# A helical minibinder against a DUF4411 domain-containing protein

A helix-borne tyrosine lies at the center of this site, offering a binder an aromatic ring to lean on and polar groups for hydrogen bonds. It belongs to the target, a DUF4411 domain-containing protein from the Bacteroidota/Chlorobiota group. All structures and effects on binding here are computed, not measured.

Target sequence: MKVVIDTSSLIALVRYYLPFDKDDSLKDFIQKKVESKEIIVIDKVHEESKYVAQKIVVKQLDFINTKGNTIKTTDLLPYPKFFNIVDNQLCNQTIKKLKGFNETEYEKQKNEYLDSADGKLILYCLREKNQSTLLDDKTILVTEETSTENDNKLFKKLPECCRVLEIENCNLPTLLENHYNIKLSKYLK

Starting binder, 65 residues: MTHDQQLVAARNAKAVIENALDAIRAKHGLGSPPSRRADRIFAEKTREYARRVREIGREAEEADQ

Folding the sequences together gives this model.
Amino acid sequence: MKVVIDTSSLIALVRYYLPFDKDDSLKDFIQKKVESKEIIVIDKVHEESKYVAQKIVVKQLDFINTKGNTIKTTDLLPYPKFFNIVDNQLCNQTIKKLKGFNETEYEKQKNEYLDSADGKLILYCLREKNQSTLLDDKTILVTEETSTENDNKLFKKLPECCRVLEIENCNLPTLLENHYNIKLSKYLK
Amino acid sequence: MTHDQQLVAARNAKAVIENALDAIRAKHGLGSPPSRRADRIFAEKTREYARRVREIGREAEEADQ
């Protein structure tokens, strides 16, 4: 099993769980999973973490600042099938029409999405899903985003992208309880 | 509701407000009057959340006995 974790779940870890993590055992568990590549932190998530929530992620999860603990995503493009997937399956056509984008404006937004943490997270998960068939290698995208957060967004939020592209996803509590067998109520003091 | 579900609910209640406060910090910069007001609200919500986590942890410990 490979976990691909987004910025929202890292913020949730630091903000809601680590303050009650006696002896840093939860932090150490997560650090080992990141170092072993069982939890994937992509470079765009690390970069985004430097500019949100007062930098609490890069400050408290300092191991993600080590280059070997993140995955470079620059080589994932070009991937011509994904350009069509973005246009046809990830773009909210109602919002595109409502905002009145001409082709130049839309292509600018699409290029920003392709370079964004969200775009790279979906691309990474999709490529991993298509390449891995042997060792029961399922890939799970972990995010705190919900399907009810589609607020005038030109491109779908992560849970809806996962639904459309058949990528497994869950939130951080579900990852910890269901896949790592960690009972947070017994772990946090 | 299980104790783990209660923890998630407590987190979600805090997170709704904190996401809005993060946006205020990003828009106005550190040290500005809006950001200082946001910092006070973060501190208040952190105290409320910590009380709730301790309460849930105590209840979970009692249930295991």

Each step makes one binder mutation in the baseline, the best design so far.

## Around the central tyrosine

The first step is A60Q, on binder helix 2, where alanine rests against target S185. Computed binding goes down sharply, and the mutation is dropped. The variant has no reliable pose, so crowding by the longer glutamine is only a guess.

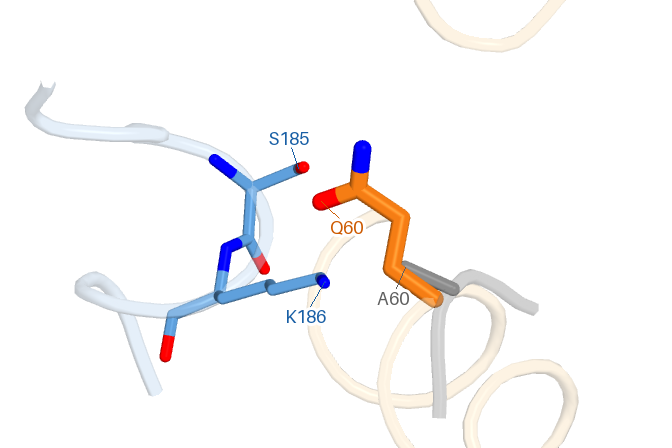
A60Q laid onto the baseline pose near target S185 and K186, with the old side chain gray, the new one orange and target residues blue. These views use one predicted model apiece and draw its polar contacts as dashes; the text goes by what most predictions agree on, which may be fewer bonds.

D22E lengthens a helix 1 aspartate that forms a salt bridge with target R15. It is predicted to be severely damaging, and D22 stays. The binder cannot be placed with confidence. Since the charge is unchanged, the reach of the carboxylate may matter.

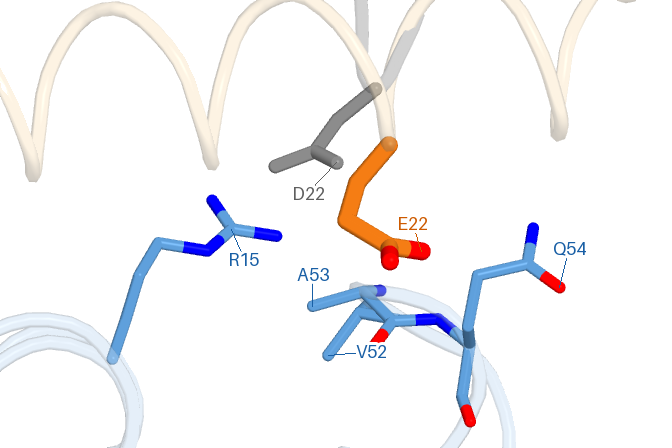
D22E laid onto the baseline pose, with target R15, V52, A53 and Q54.

V8W puts tryptophan in place of a helix 1 valine that sits against target P173. The variant underperforms badly in silico and is set aside. No dependable pose emerges, though the large indole may be hard to accommodate here.

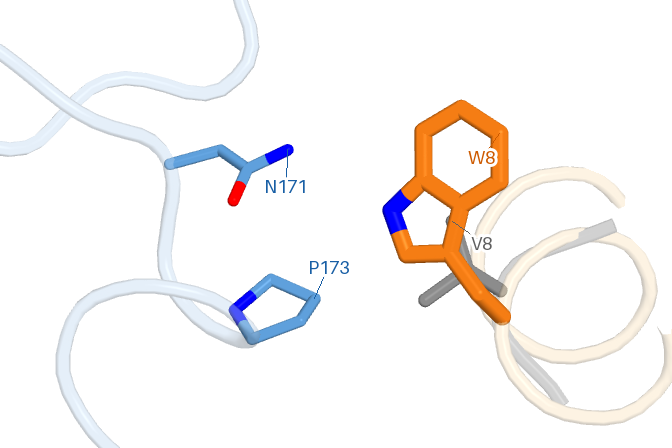
V8W laid onto the baseline pose beside target N171 and P173.

Y49F removes the hydroxyl from a helix 2 tyrosine that touches target Y16 and F20 and hydrogen-bonds to the Y16 backbone. This is predicted to destabilize the complex greatly, so Y49 stays. Loss of that bond is a plausible cause, but the new pose is too uncertain to interpret.

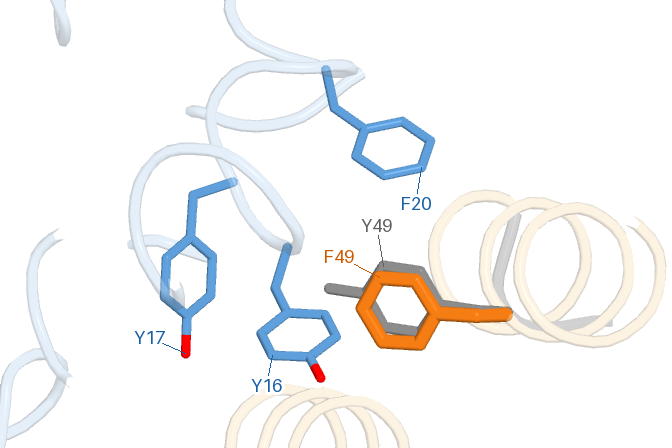
Y49F laid onto the baseline pose among target Y16, Y17 and F20.

E18D shortens a helix 1 glutamate that forms a salt bridge with target R15 and both touches and hydrogen-bonds to target Y16. Computed binding goes up by a large margin, and this variant becomes the baseline. D18 keeps both interactions with Y16 but gives up the salt bridge, while binder R11 loses its hydrogen bond to target Y17. These contacts do not explain the gain. Perhaps the shorter, less flexible side chain holds Y16 at a lower cost.

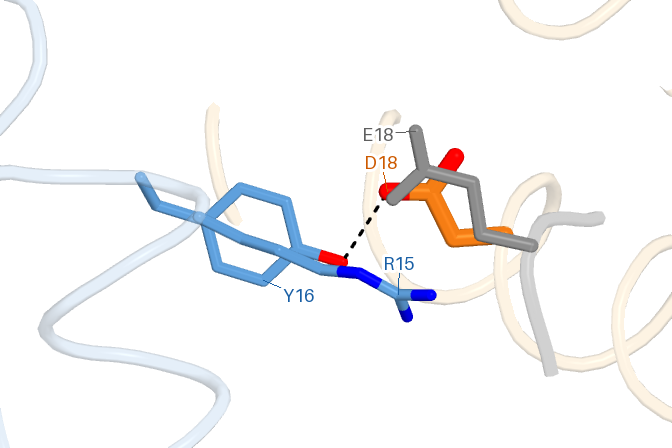
E18D beside target R15 and Y16.

With D18 in place, the next step repeats Y49F, at the tyrosine that meets target F20 and Y16 and bonds to the latter's backbone. It underperforms in silico and is not kept. This time the model shows the ring still lying against both residues, with the hydrogen bond gone. Together, the two tests suggest that the hydroxyl supplies something ring packing cannot.

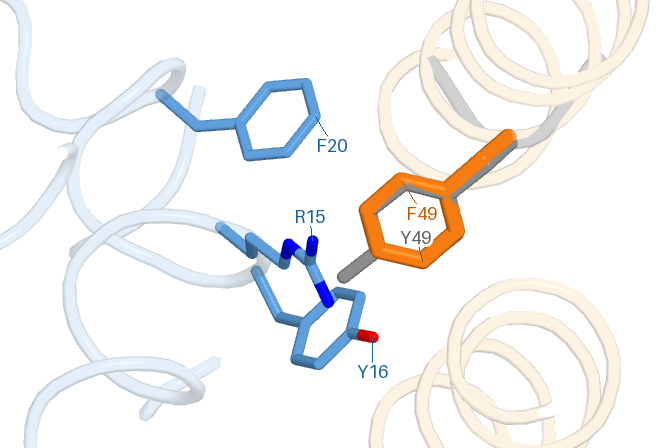
Y49F with target R15, Y16 and F20.

## The target's C-terminal stretch

V8Y brings an aromatic ring to the valine position facing target P173. It is predicted to be tolerated, without benefit, so the baseline keeps valine. Tyrosine touches the same proline and finds no new partner. Size alone may therefore not explain V8W, which differs in ring shape and also lacks D18.

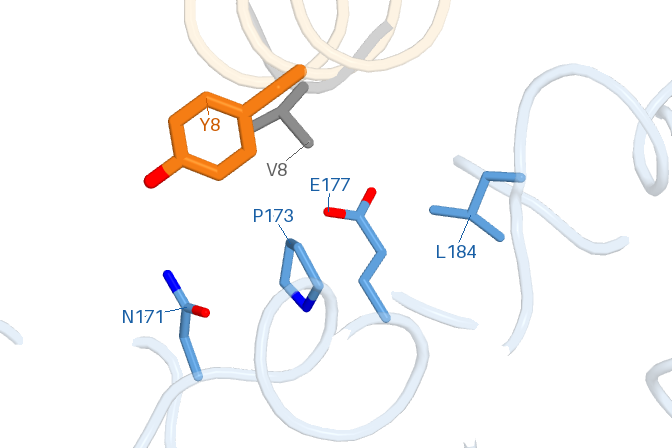
V8Y near target N171, P173, E177 and L184.

A60N replaces an alanine that, in this baseline, only grazes target S185. Computed binding holds about level, and A60 stays. Asparagine makes equally little contact. Elsewhere, binder D18 and F42 come against target R15 and binder D39 gains a hydrogen bond to target Q54, while binder D4 leaves target K183. The contrast with A60Q could reflect the shorter amide or the different baseline.

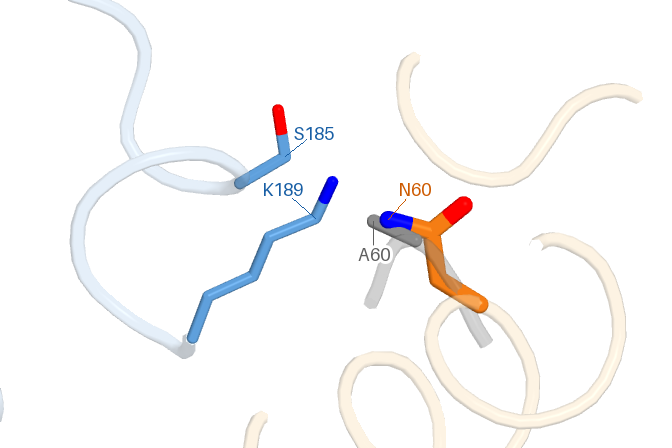
A60N near target S185 and K189.

D64E extends an aspartate near the binder's C-terminus that pairs with target K186. The prediction is essentially unchanged, and the mutation is not carried forward. E64 hardly reaches the lysine, which suggests that this peripheral salt bridge contributes little, as is common for ion pairs exposed to water.

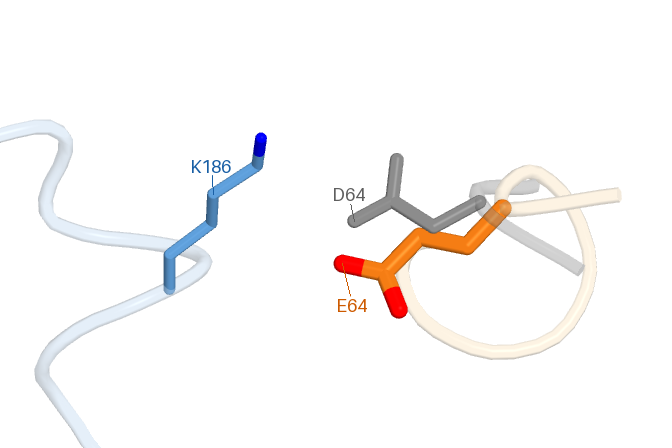
D64E beside target K186.

## The inner face of helix 1

A15L enlarges an alanine that lies against target Y16. The mutation is predicted to stabilize the complex and joins E18D in the baseline. L15 contacts the same tyrosine, and binder F42 now settles against target R15. The larger nonpolar side chain probably covers the ring more fully. The F42 contact is a less likely explanation, since it also appears with A60N and brings no net gain there.

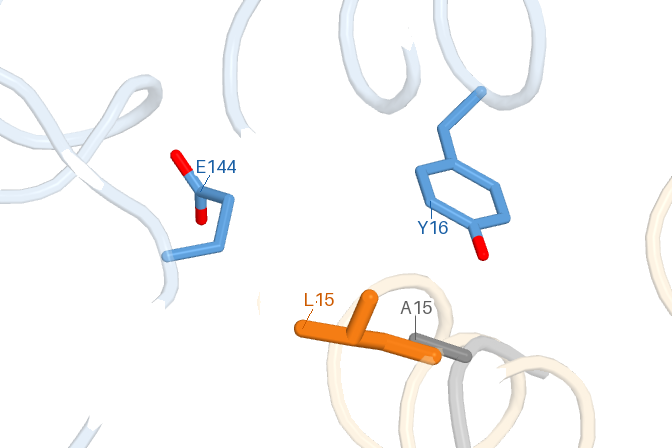
A15L with target Y16 and E144.

V8I adds one carbon to the valine resting on target P173. In silico it performs about as well as the baseline, which stands. Isoleucine keeps the proline contact, and binder D4 now touches target E177. Valine apparently supplies the useful packing already.

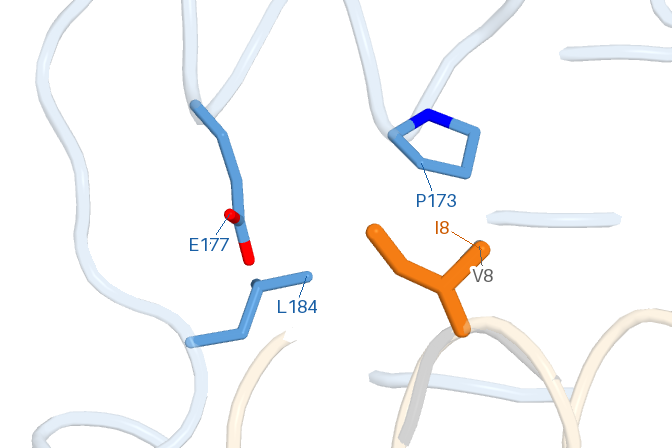
V8I near target P173, E177 and L184.

L15M exchanges the branched leucine on target Y16 for a more flexible chain. The swap is predicted to be neutral, and leucine is retained. Methionine covers Y16 and also reaches target E144. Its similar showing fits the idea that this position benefits from nonpolar bulk more than from one exact shape.

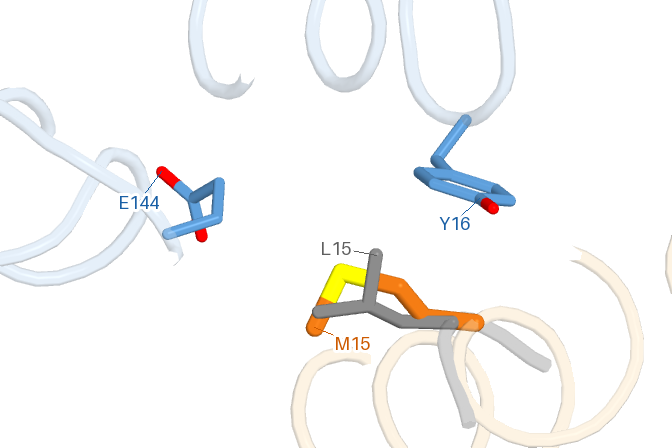
L15M with target Y16 and E144.

## The polar rim

R25W replaces a helix 1 arginine that sits close to the like charge of target R15. Computed binding scarcely moves, so R25 remains. Tryptophan only brushes target R15 and Q54. Any repulsion between the arginines may be weak, or its removal may be offset by exposing a large ring.

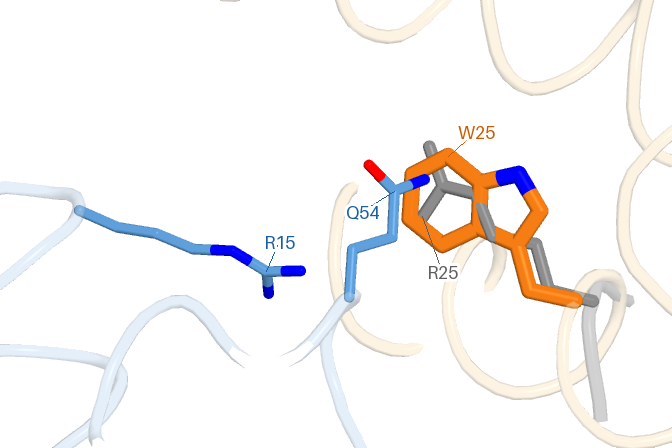
R25W near target R15 and Q54.

D39N removes the charge from a helix 2 aspartate in marginal contact with target Q54. It is predicted to be tolerated, with no gain, and is not adopted. Asparagine is just as loosely engaged, so charge here seems to matter little.

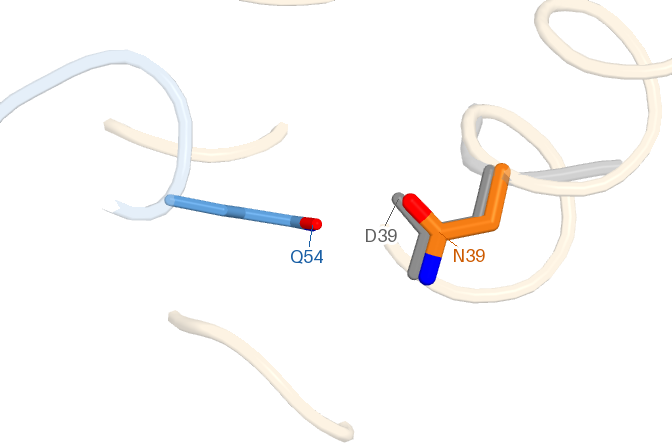
D39N beside target Q54.

H3S trims a histidine at the start of helix 1 that skims target S185. The variant roughly matches the baseline in silico, and H3 stays. Serine also makes minimal contact, consistent with a position outside the working interface.

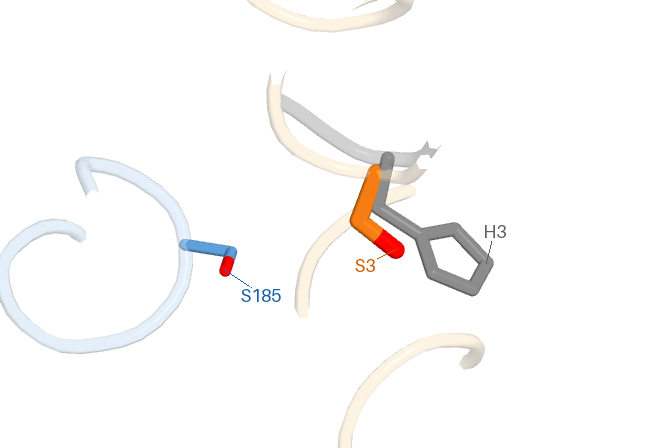
H3S beside target S185.

## The whole interface

The best design carries E18D and A15L. It far outperforms the start in silico, and its interface is predicted with confidence.

Final binder: MTHDQQLVAARNAKLVIDNALDAIRAKHGLGSPPSRRADRIFAEKTREYARRVREIGREAEEADQ

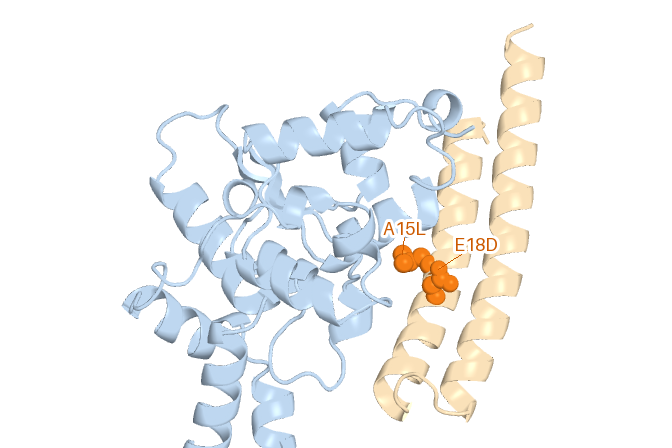
The final complex, with the target pale blue, the binder pale orange and the side chains from E18D and A15L as orange spheres.

The predictions favor a binder that surrounds target Y16. That means aspartate rather than glutamate at binder position 18, a sizable nonpolar residue such as leucine or methionine at 15, and tyrosine at 49 to reach the target backbone. Aspartate is also preferred at 22, opposite target R15, though that comparison comes only from the starting design.

Several unmutated binder residues complete the modelled interface, so their importance is untested. R11 pairs with target E144 and lies against Y16, Y17 and P173, while binder K14 flanks Y16. Binder A50 and V53 cover target F20, binder F42 meets target R15, and binder D4 and L7 engage target K183 to S185.

At binder position 8, valine is enough for target P173, with isoleucine and tyrosine tolerated. The substitutions tried at 3, 25, 39 and 64 make little predicted difference. The predictions argue against lengthening the acids at 18 and 22, shrinking 15 to alanine or removing the hydroxyl at 49, and, at least in the starting design, against tryptophan at 8 or glutamine at 60.